User: A tryptophan sits in a largely helical site on subunit 7 of the eukaryotic cytochrome b-c1 complex, and a 65-residue minibinder lies against it.

The target is MQLREAAHRSLLSAALRRREMLASLWNRASTAYRAKVGRELSNHGLLYEDCLIETEEVKLALKRLPPDVLNAREQRLKRAMVLSSQIKTLPPEVAEKLDPFESYLGPYLEQVKKEKEELLLTK

The starting binder is MEELSRVEKLGRVVKILDILMRDPDKVTLDEARFMISFIEESDLDPEEAAELIEYFREIIAERNR

In silico complex, binder last:
């Protein structure tokens, strides 16, 4: 009969190694996948941040956008829907001018997150 | 019967990536399967595609424990 403590440590070690393997796979593979997703976003005239899940933080950040930035986002979404309905993509010369990972929402997301963190610290 | 357009598939991919960046433990079985299907339809280098598919297959295996 094996010691219960040795078996417990072995199971914990195996779980940690599996989590480390998954993190390593993702860290290595995500660069190529991000590039692929970016290329497809550009073909539809979209930015990555146009498509984020509208969590409470994202909703708050969207409310803080300058009006011209918000309008540009809305126009990109409308164009993508029109192109999709026509089973078309943007011409390559237009698509290549987009930086799909341009961060227009990120600064406001960081602001919202910092404010929530400060509230937790003050209570 | 509706099927997802490429734009709709892409939007869902971005949403799943957003979940992964925040908390990979919240990626569901259906989401992992969807990502594999999207990768298989992609023009990624076969070696890179295989690594990504392995990642999501390991998530699926975890959910089927």
């Amino acid at each position: 009969m094996q010691l219960r403590e040795a078996a417990h440590r072995s199971l914990l070690s195996a779980a940690l190694r599996r989590r480390e393997m998954l993190a390593s796979l993702w860290n290595r593979a995500s660069t190529a996948y991000r590039a692929k997703v970016g290329r497809e976003l550009s073909n539809h005239g979209l930015l990555y941040e146009d498509c984020l899940i509208e969590t409470e933080e994202v909703k708050l950040a969207l409310k803080r956008l300058p009006p011209d930035v918000l309008n540009a986002r809305e126009q990109r979404l409308k164009r993508a829907m029109v192109l999709s309905s026509q089973i078309k993509t943007l011409p390559p010369e237009v698509a290549e001018k987009l930086d799909p990972f341009e961060s227009y929402l990120g600064p406001y997301l960081e602001q919202v997150k910092k404010e929530k963190e400060e509230l937790l610290l003050t209570k | 019967m509706e099927e997802l357009s490429r734009v709709e598939k892409l939007g869902r991919v971005v949403k799943i990536l957003d979940i992964l960046m925040r908390d990979p433990d919240k990626v569901t079985l259906d989401e992992a399967r969807f990502m594999i299907s999207f990768i298989e339809e992609s023009d990624l280098d076969p070696e890179e595609a295989a690594e990504l598919i392995e990642y999501f297959r390991e998530i699926i295996a975890e959910r089927n424990r």

Where does the evidence come from?

Advisor: All structures and binding effects here are predicted, not measured. Each mutant is compared with the working design, the best binder up to that point.

User: Binder Asp18 rests against target Leu52. Would D18S be worth keeping?

Advisor: Not especially; predicted binding barely changes. Ser18 hydrogen-bonds to target Trp26, but the binder sits differently, so this is no simple exchange of contacts. Asp18 stays.

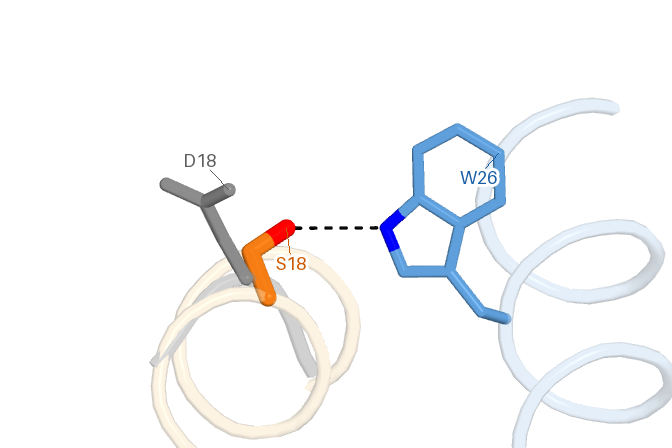
D18S near Trp26, with the old binder overlaid on the new pose (old side chain gray, new orange, target residues blue). Each close-up shows one of several predicted models, with close polar atoms joined by dashes; the text follows the consensus of the predictions, so the two can differ.

User: Binder Arg22 grazes target Ile53, and Asp25 forms a salt bridge with target Arg19. How's binding affected by R22E with D25E?

Advisor: Positively, in the prediction, and both enter the working design. Neither glutamate makes a steady contact, so contacts don't explain the gain. Extra negative charge may suit the target's arginine-rich stretch.

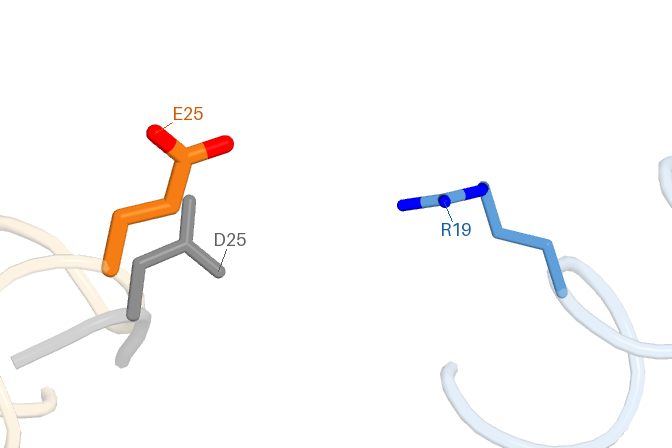
D25E beside target Arg19.

User: Binder Glu31 has no lasting target contact. How does E31Q change affinity?

Advisor: The prediction lowers it. Gln31 makes no steady contact either, and although polar contacts appear elsewhere, losing a negative charge may matter more.

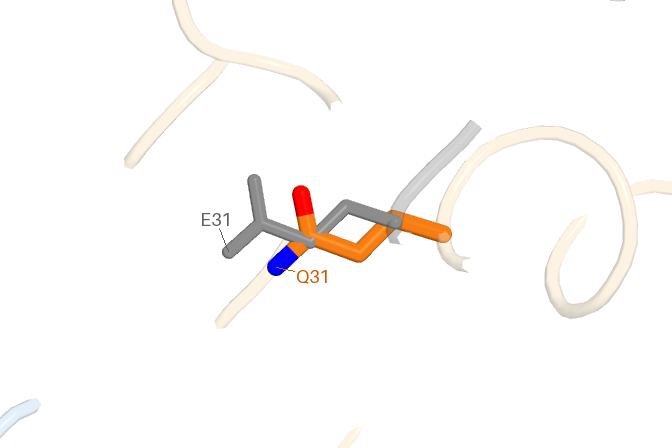
E31Q, with no target residue close enough to draw.

User: Binder Val14 nestles among target Leu41, Tyr48 and Cys51, while Leu44 touches target Lys36. Do V14T and L44I weaken binding?

Advisor: Yes, predicted binding falls sharply, and no reliable pose emerges. Threonine's hydroxyl may be unwelcome in that nonpolar patch, though L44I could also be responsible.

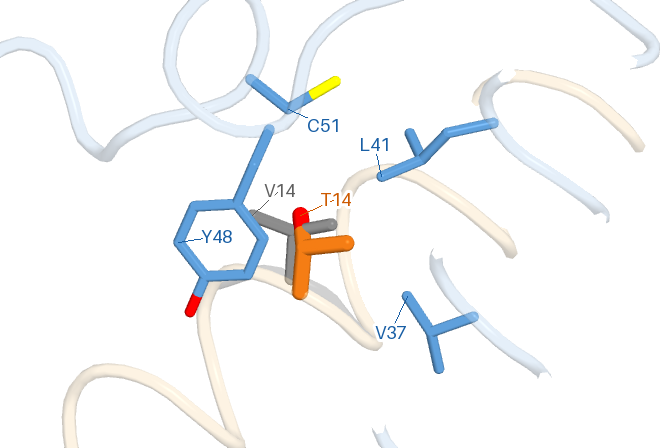
V14T overlaid on the earlier pose, near target Val37, Leu41, Tyr48 and Cys51.

User: Binder Arg6 pairs with target Glu40, and Tyr55 lies against target Trp26. Would R6Y with Y55W be worth adopting?

Advisor: No, computed binding declines steeply. Tyr6 hydrogen-bonds to Glu40 and touches target His44, while Trp55 meets target Leu25 and Trp26. These contacts may not repay the lost salt bridge, but the two effects cannot be separated.

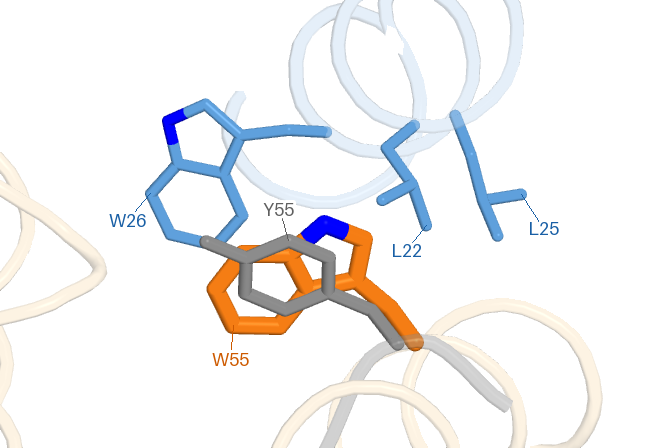
Y55W beside target Leu22, Leu25 and Trp26.

User: Binder Glu54 only brushes target Leu25. How's binding affected by E54A plus R6K, again at the partner of Glu40?

Advisor: Very negatively in the prediction, with no dependable pose. Lysine keeps the charge but may not reproduce arginine's reach and hydrogen bonding. E54A also removes a negative charge, so either could be at fault.

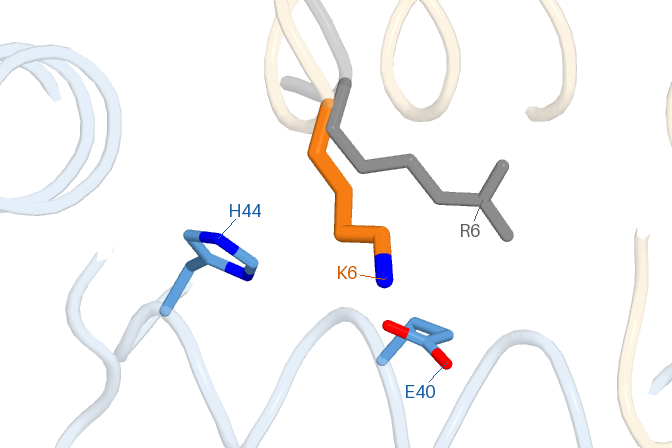
R6K near target Glu40 and His44.

User: Binder Lys15 hydrogen-bonds to the backbone of target Cys51 and touches Ile53. Binder Glu58 pairs with target Arg18 and touches Leu22. How do K15R and E58M change affinity?

Advisor: They are expected to lower it. Arg15 keeps lysine's contacts and adds target Leu52, while Met58 meets target Met21 and Leu22. Losing the Arg18 salt bridge is a plausible cause, though not an isolated one.

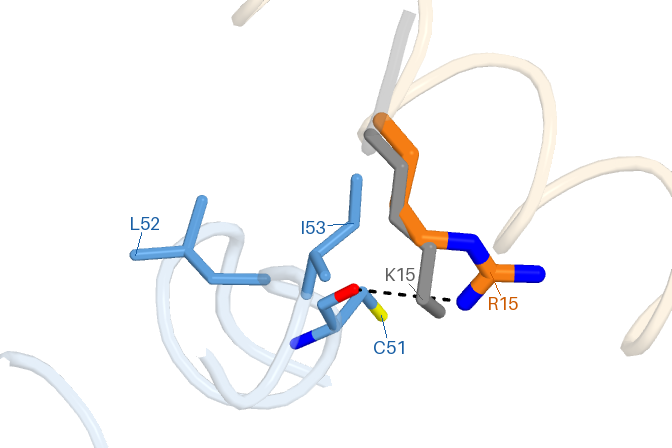
K15R beside target Cys51, Leu52 and Ile53.

User: Binder Leu17 contacts target Trp26, Tyr33 and Val37, and Leu20 also meets Trp26. Do L17I and L20F weaken binding?

Advisor: Yes, greatly, by prediction, and the binder finds no convincing placement. Both remain hydrophobic, which suggests that shape matters here: earlier branching or a bulky ring may spoil the fit.

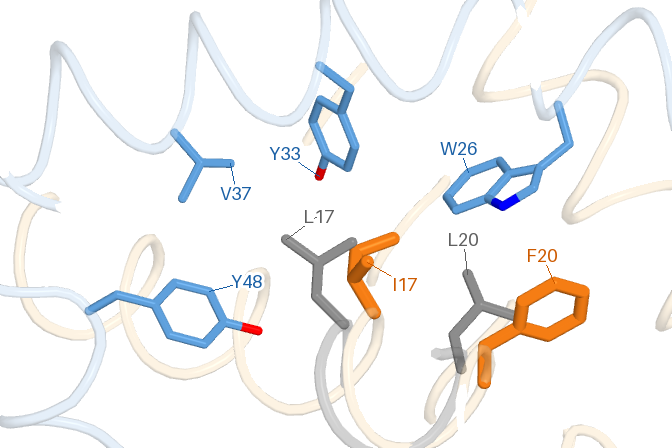
L17I and L20F overlaid on the earlier pose, near target Trp26, Tyr33, Val37 and Tyr48.

User: Binder Ile39 leans on target Tyr33. Would I39Y be worth keeping?

Advisor: No, modelled binding declines markedly. Tyr39 reaches target Tyr33 and Lys36, but binder Phe38 loses Tyr33 and binder Phe56 loses Trp26. The larger ring probably disturbs neighboring packing.

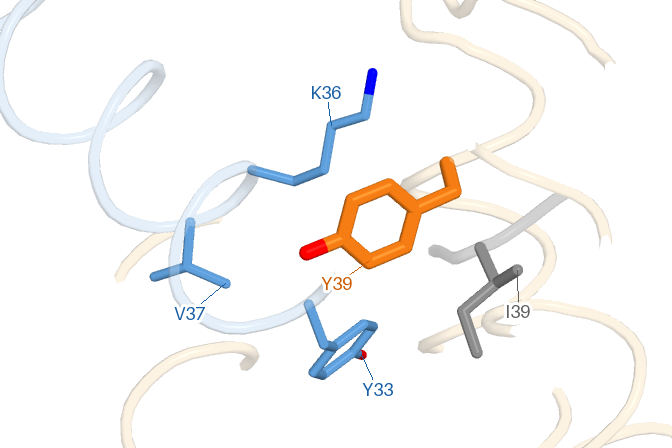
I39Y beside target Tyr33, Lys36 and Val37.

User: Binder Val14 sits by target Leu41, Tyr48 and Cys51, and Glu62 has no steady partner in the working design. How's binding affected by V14F with E62S?

Advisor: The predicted effect is strongly negative, leaving no trustworthy pose. Phenylalanine may be too large. Together with the threonine mutant, this hints that the patch prefers something small and nonpolar, though both mutants carry a second replacement.

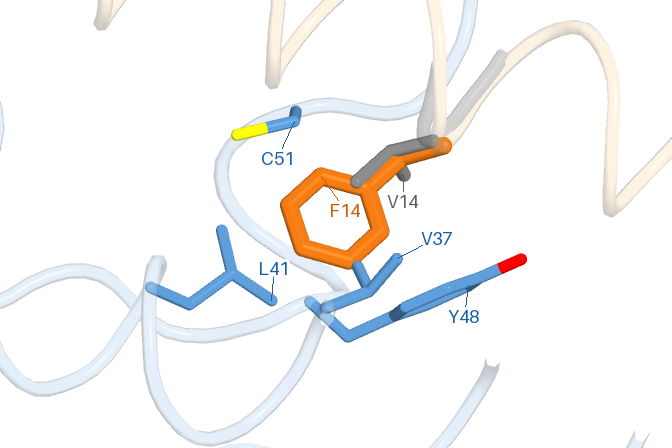
V14F overlaid on the earlier pose, near target Val37, Leu41, Tyr48 and Cys51.

User: Binder Asp43 pairs with target Lys36, and binder Leu52 touches target Trp26, Ala29 and Tyr33. How do D43W and L52I change affinity?

Advisor: They probably lower it, going by the prediction. The binder shifts, putting Trp43 against target Arg28 and Ile52 against target Met21. The new contacts apparently don't compensate for the original arrangement.

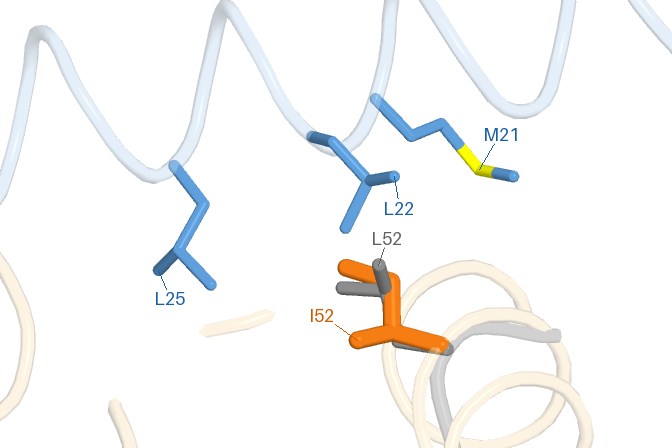
L52I near target Met21, Leu22 and Leu25, with the old binder overlaid on the new pose.

User: Binder Phe38 shares target Tyr33 with that same leucine. Do F38N and L52F weaken binding?

Advisor: Yes, the computed loss is large. Asn38 hydrogen-bonds to Tyr33, and Phe52 contacts target Ala29 and Tyr33 but not Trp26. Binder Val14 also loses target Leu41. Poorer nonpolar packing, from either replacement, is a likely reason.

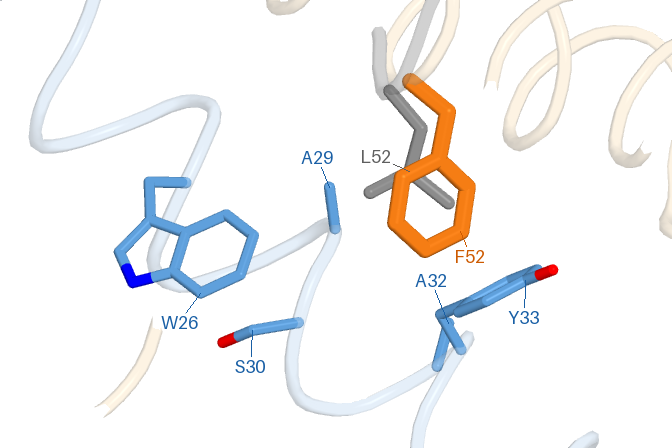
L52F among target Trp26, Ala29, Ser30, Ala32 and Tyr33.

User: Binder Glu48 rests on target Ala32. Would E48F be worth adopting?

Advisor: Yes, predicted binding improves, and it joins the working design. Phe48 covers target Ala29, Ala32 and Tyr33. The small alanines probably leave room for a ring, on a surface better suited to it than to a carboxylate. The gain comes despite a few lost contacts, including binder Asp43's salt bridge to Lys36.

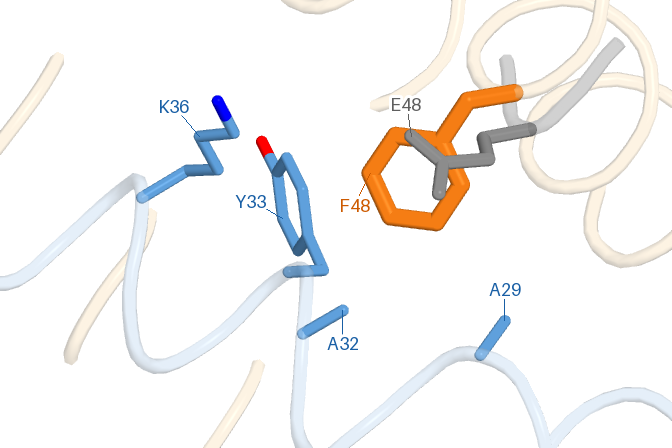
E48F beside target Ala29, Ala32, Tyr33 and Lys36.

User: Binder Val7 fits against target His44, Met81 and Ser84. How's binding affected by V7L?

Advisor: Very negatively, as modelled, with no credible pose. This is a lone replacement adding just one carbon, so the space probably cannot take a longer side chain.

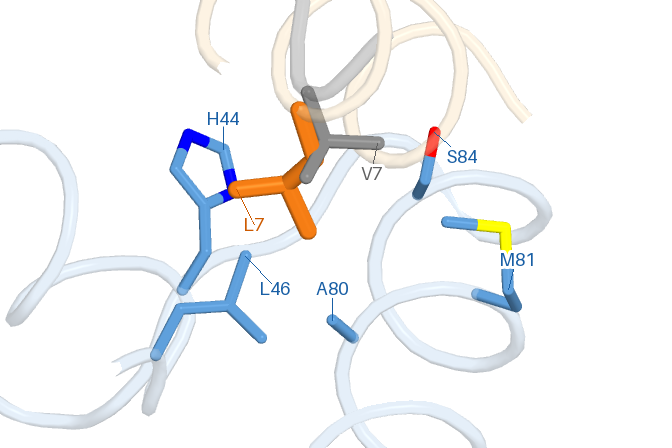
V7L overlaid on the earlier pose, near target His44, Leu46, Ala80, Met81 and Ser84.

User: Binder Lys26 lies in a loop without steady target contact. How does K26G change affinity?

Advisor: It is predicted to lower it drastically, and the pose becomes uncertain. Contacts offer no explanation; glycine may loosen the loop that positions the binder's helices.

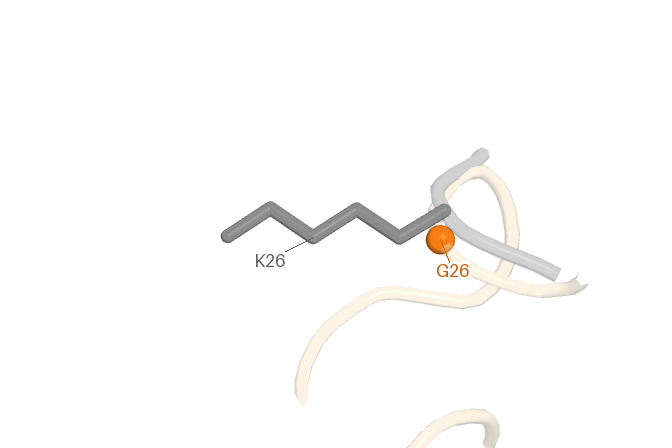
K26G overlaid on the earlier pose, with no target residue close enough to draw.

User: Binder Lys15 contacts target Cys51 and Ile53, while Phe38 now only skims target Tyr33 and Glu40. Do K15Q and F38Y weaken binding?

Advisor: Yes, substantially, in the prediction. Both new residues keep the old contacts, and Asp43 regains Lys36. However, binder Arg6, Val13 and Phe56 lose target Glu40, Val37 and Trp26, respectively, so the damage may be indirect.

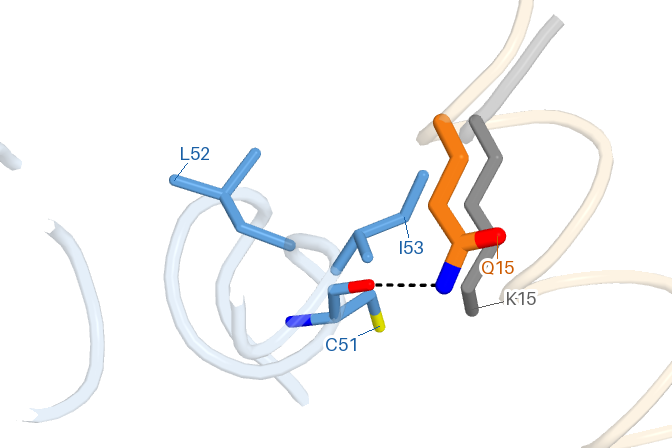
K15Q beside target Cys51, Leu52 and Ile53.

User: Which design is best overall?

Advisor: The one carrying R22E, D25E and E48F, predicted to bind far better than the start, with a confidently modelled interface.

Its sequence is MEELSRVEKLGRVVKILDILMEDPEKVTLDEARFMISFIEESDLDPEFAAELIEYFREIIAERNR

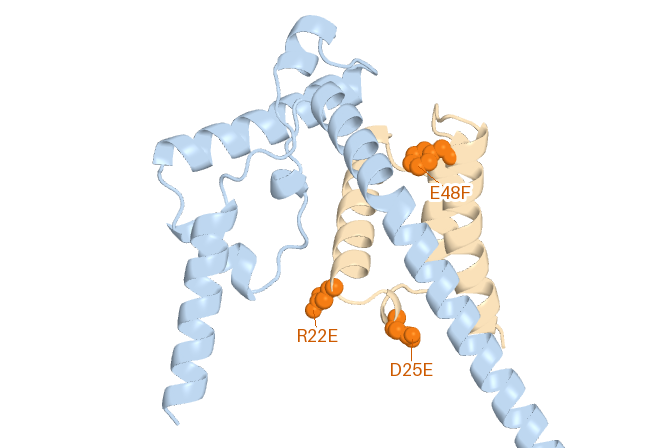
The final complex, with the target pale blue, the binder pale orange and the changed side chains as orange spheres.

User: What does this target want from a binder?

Advisor: The predictions favor a close-fitting nonpolar core. That means valines at binder positions 7 and 14, against target Met81 and Tyr48 respectively, and leucines at 17 and 20 against Trp26. Around target Tyr33 they favor Ile39, Leu52 and an aromatic ring at 48 that also covers Ala29 and Ala32.

At the edges, they favor binder Arg6 opposite Glu40, Lys15 by Cys51, and glutamates facing target Arg18, Arg19 and Arg28. Preferences drawn from paired replacements remain tentative.

They argue against extra bulk at 7 or 39, glycine at 26 and removing Glu31's charge. Added contacts alone do not ensure better predicted binding: the ring that helps sits where the target appears to have room for it.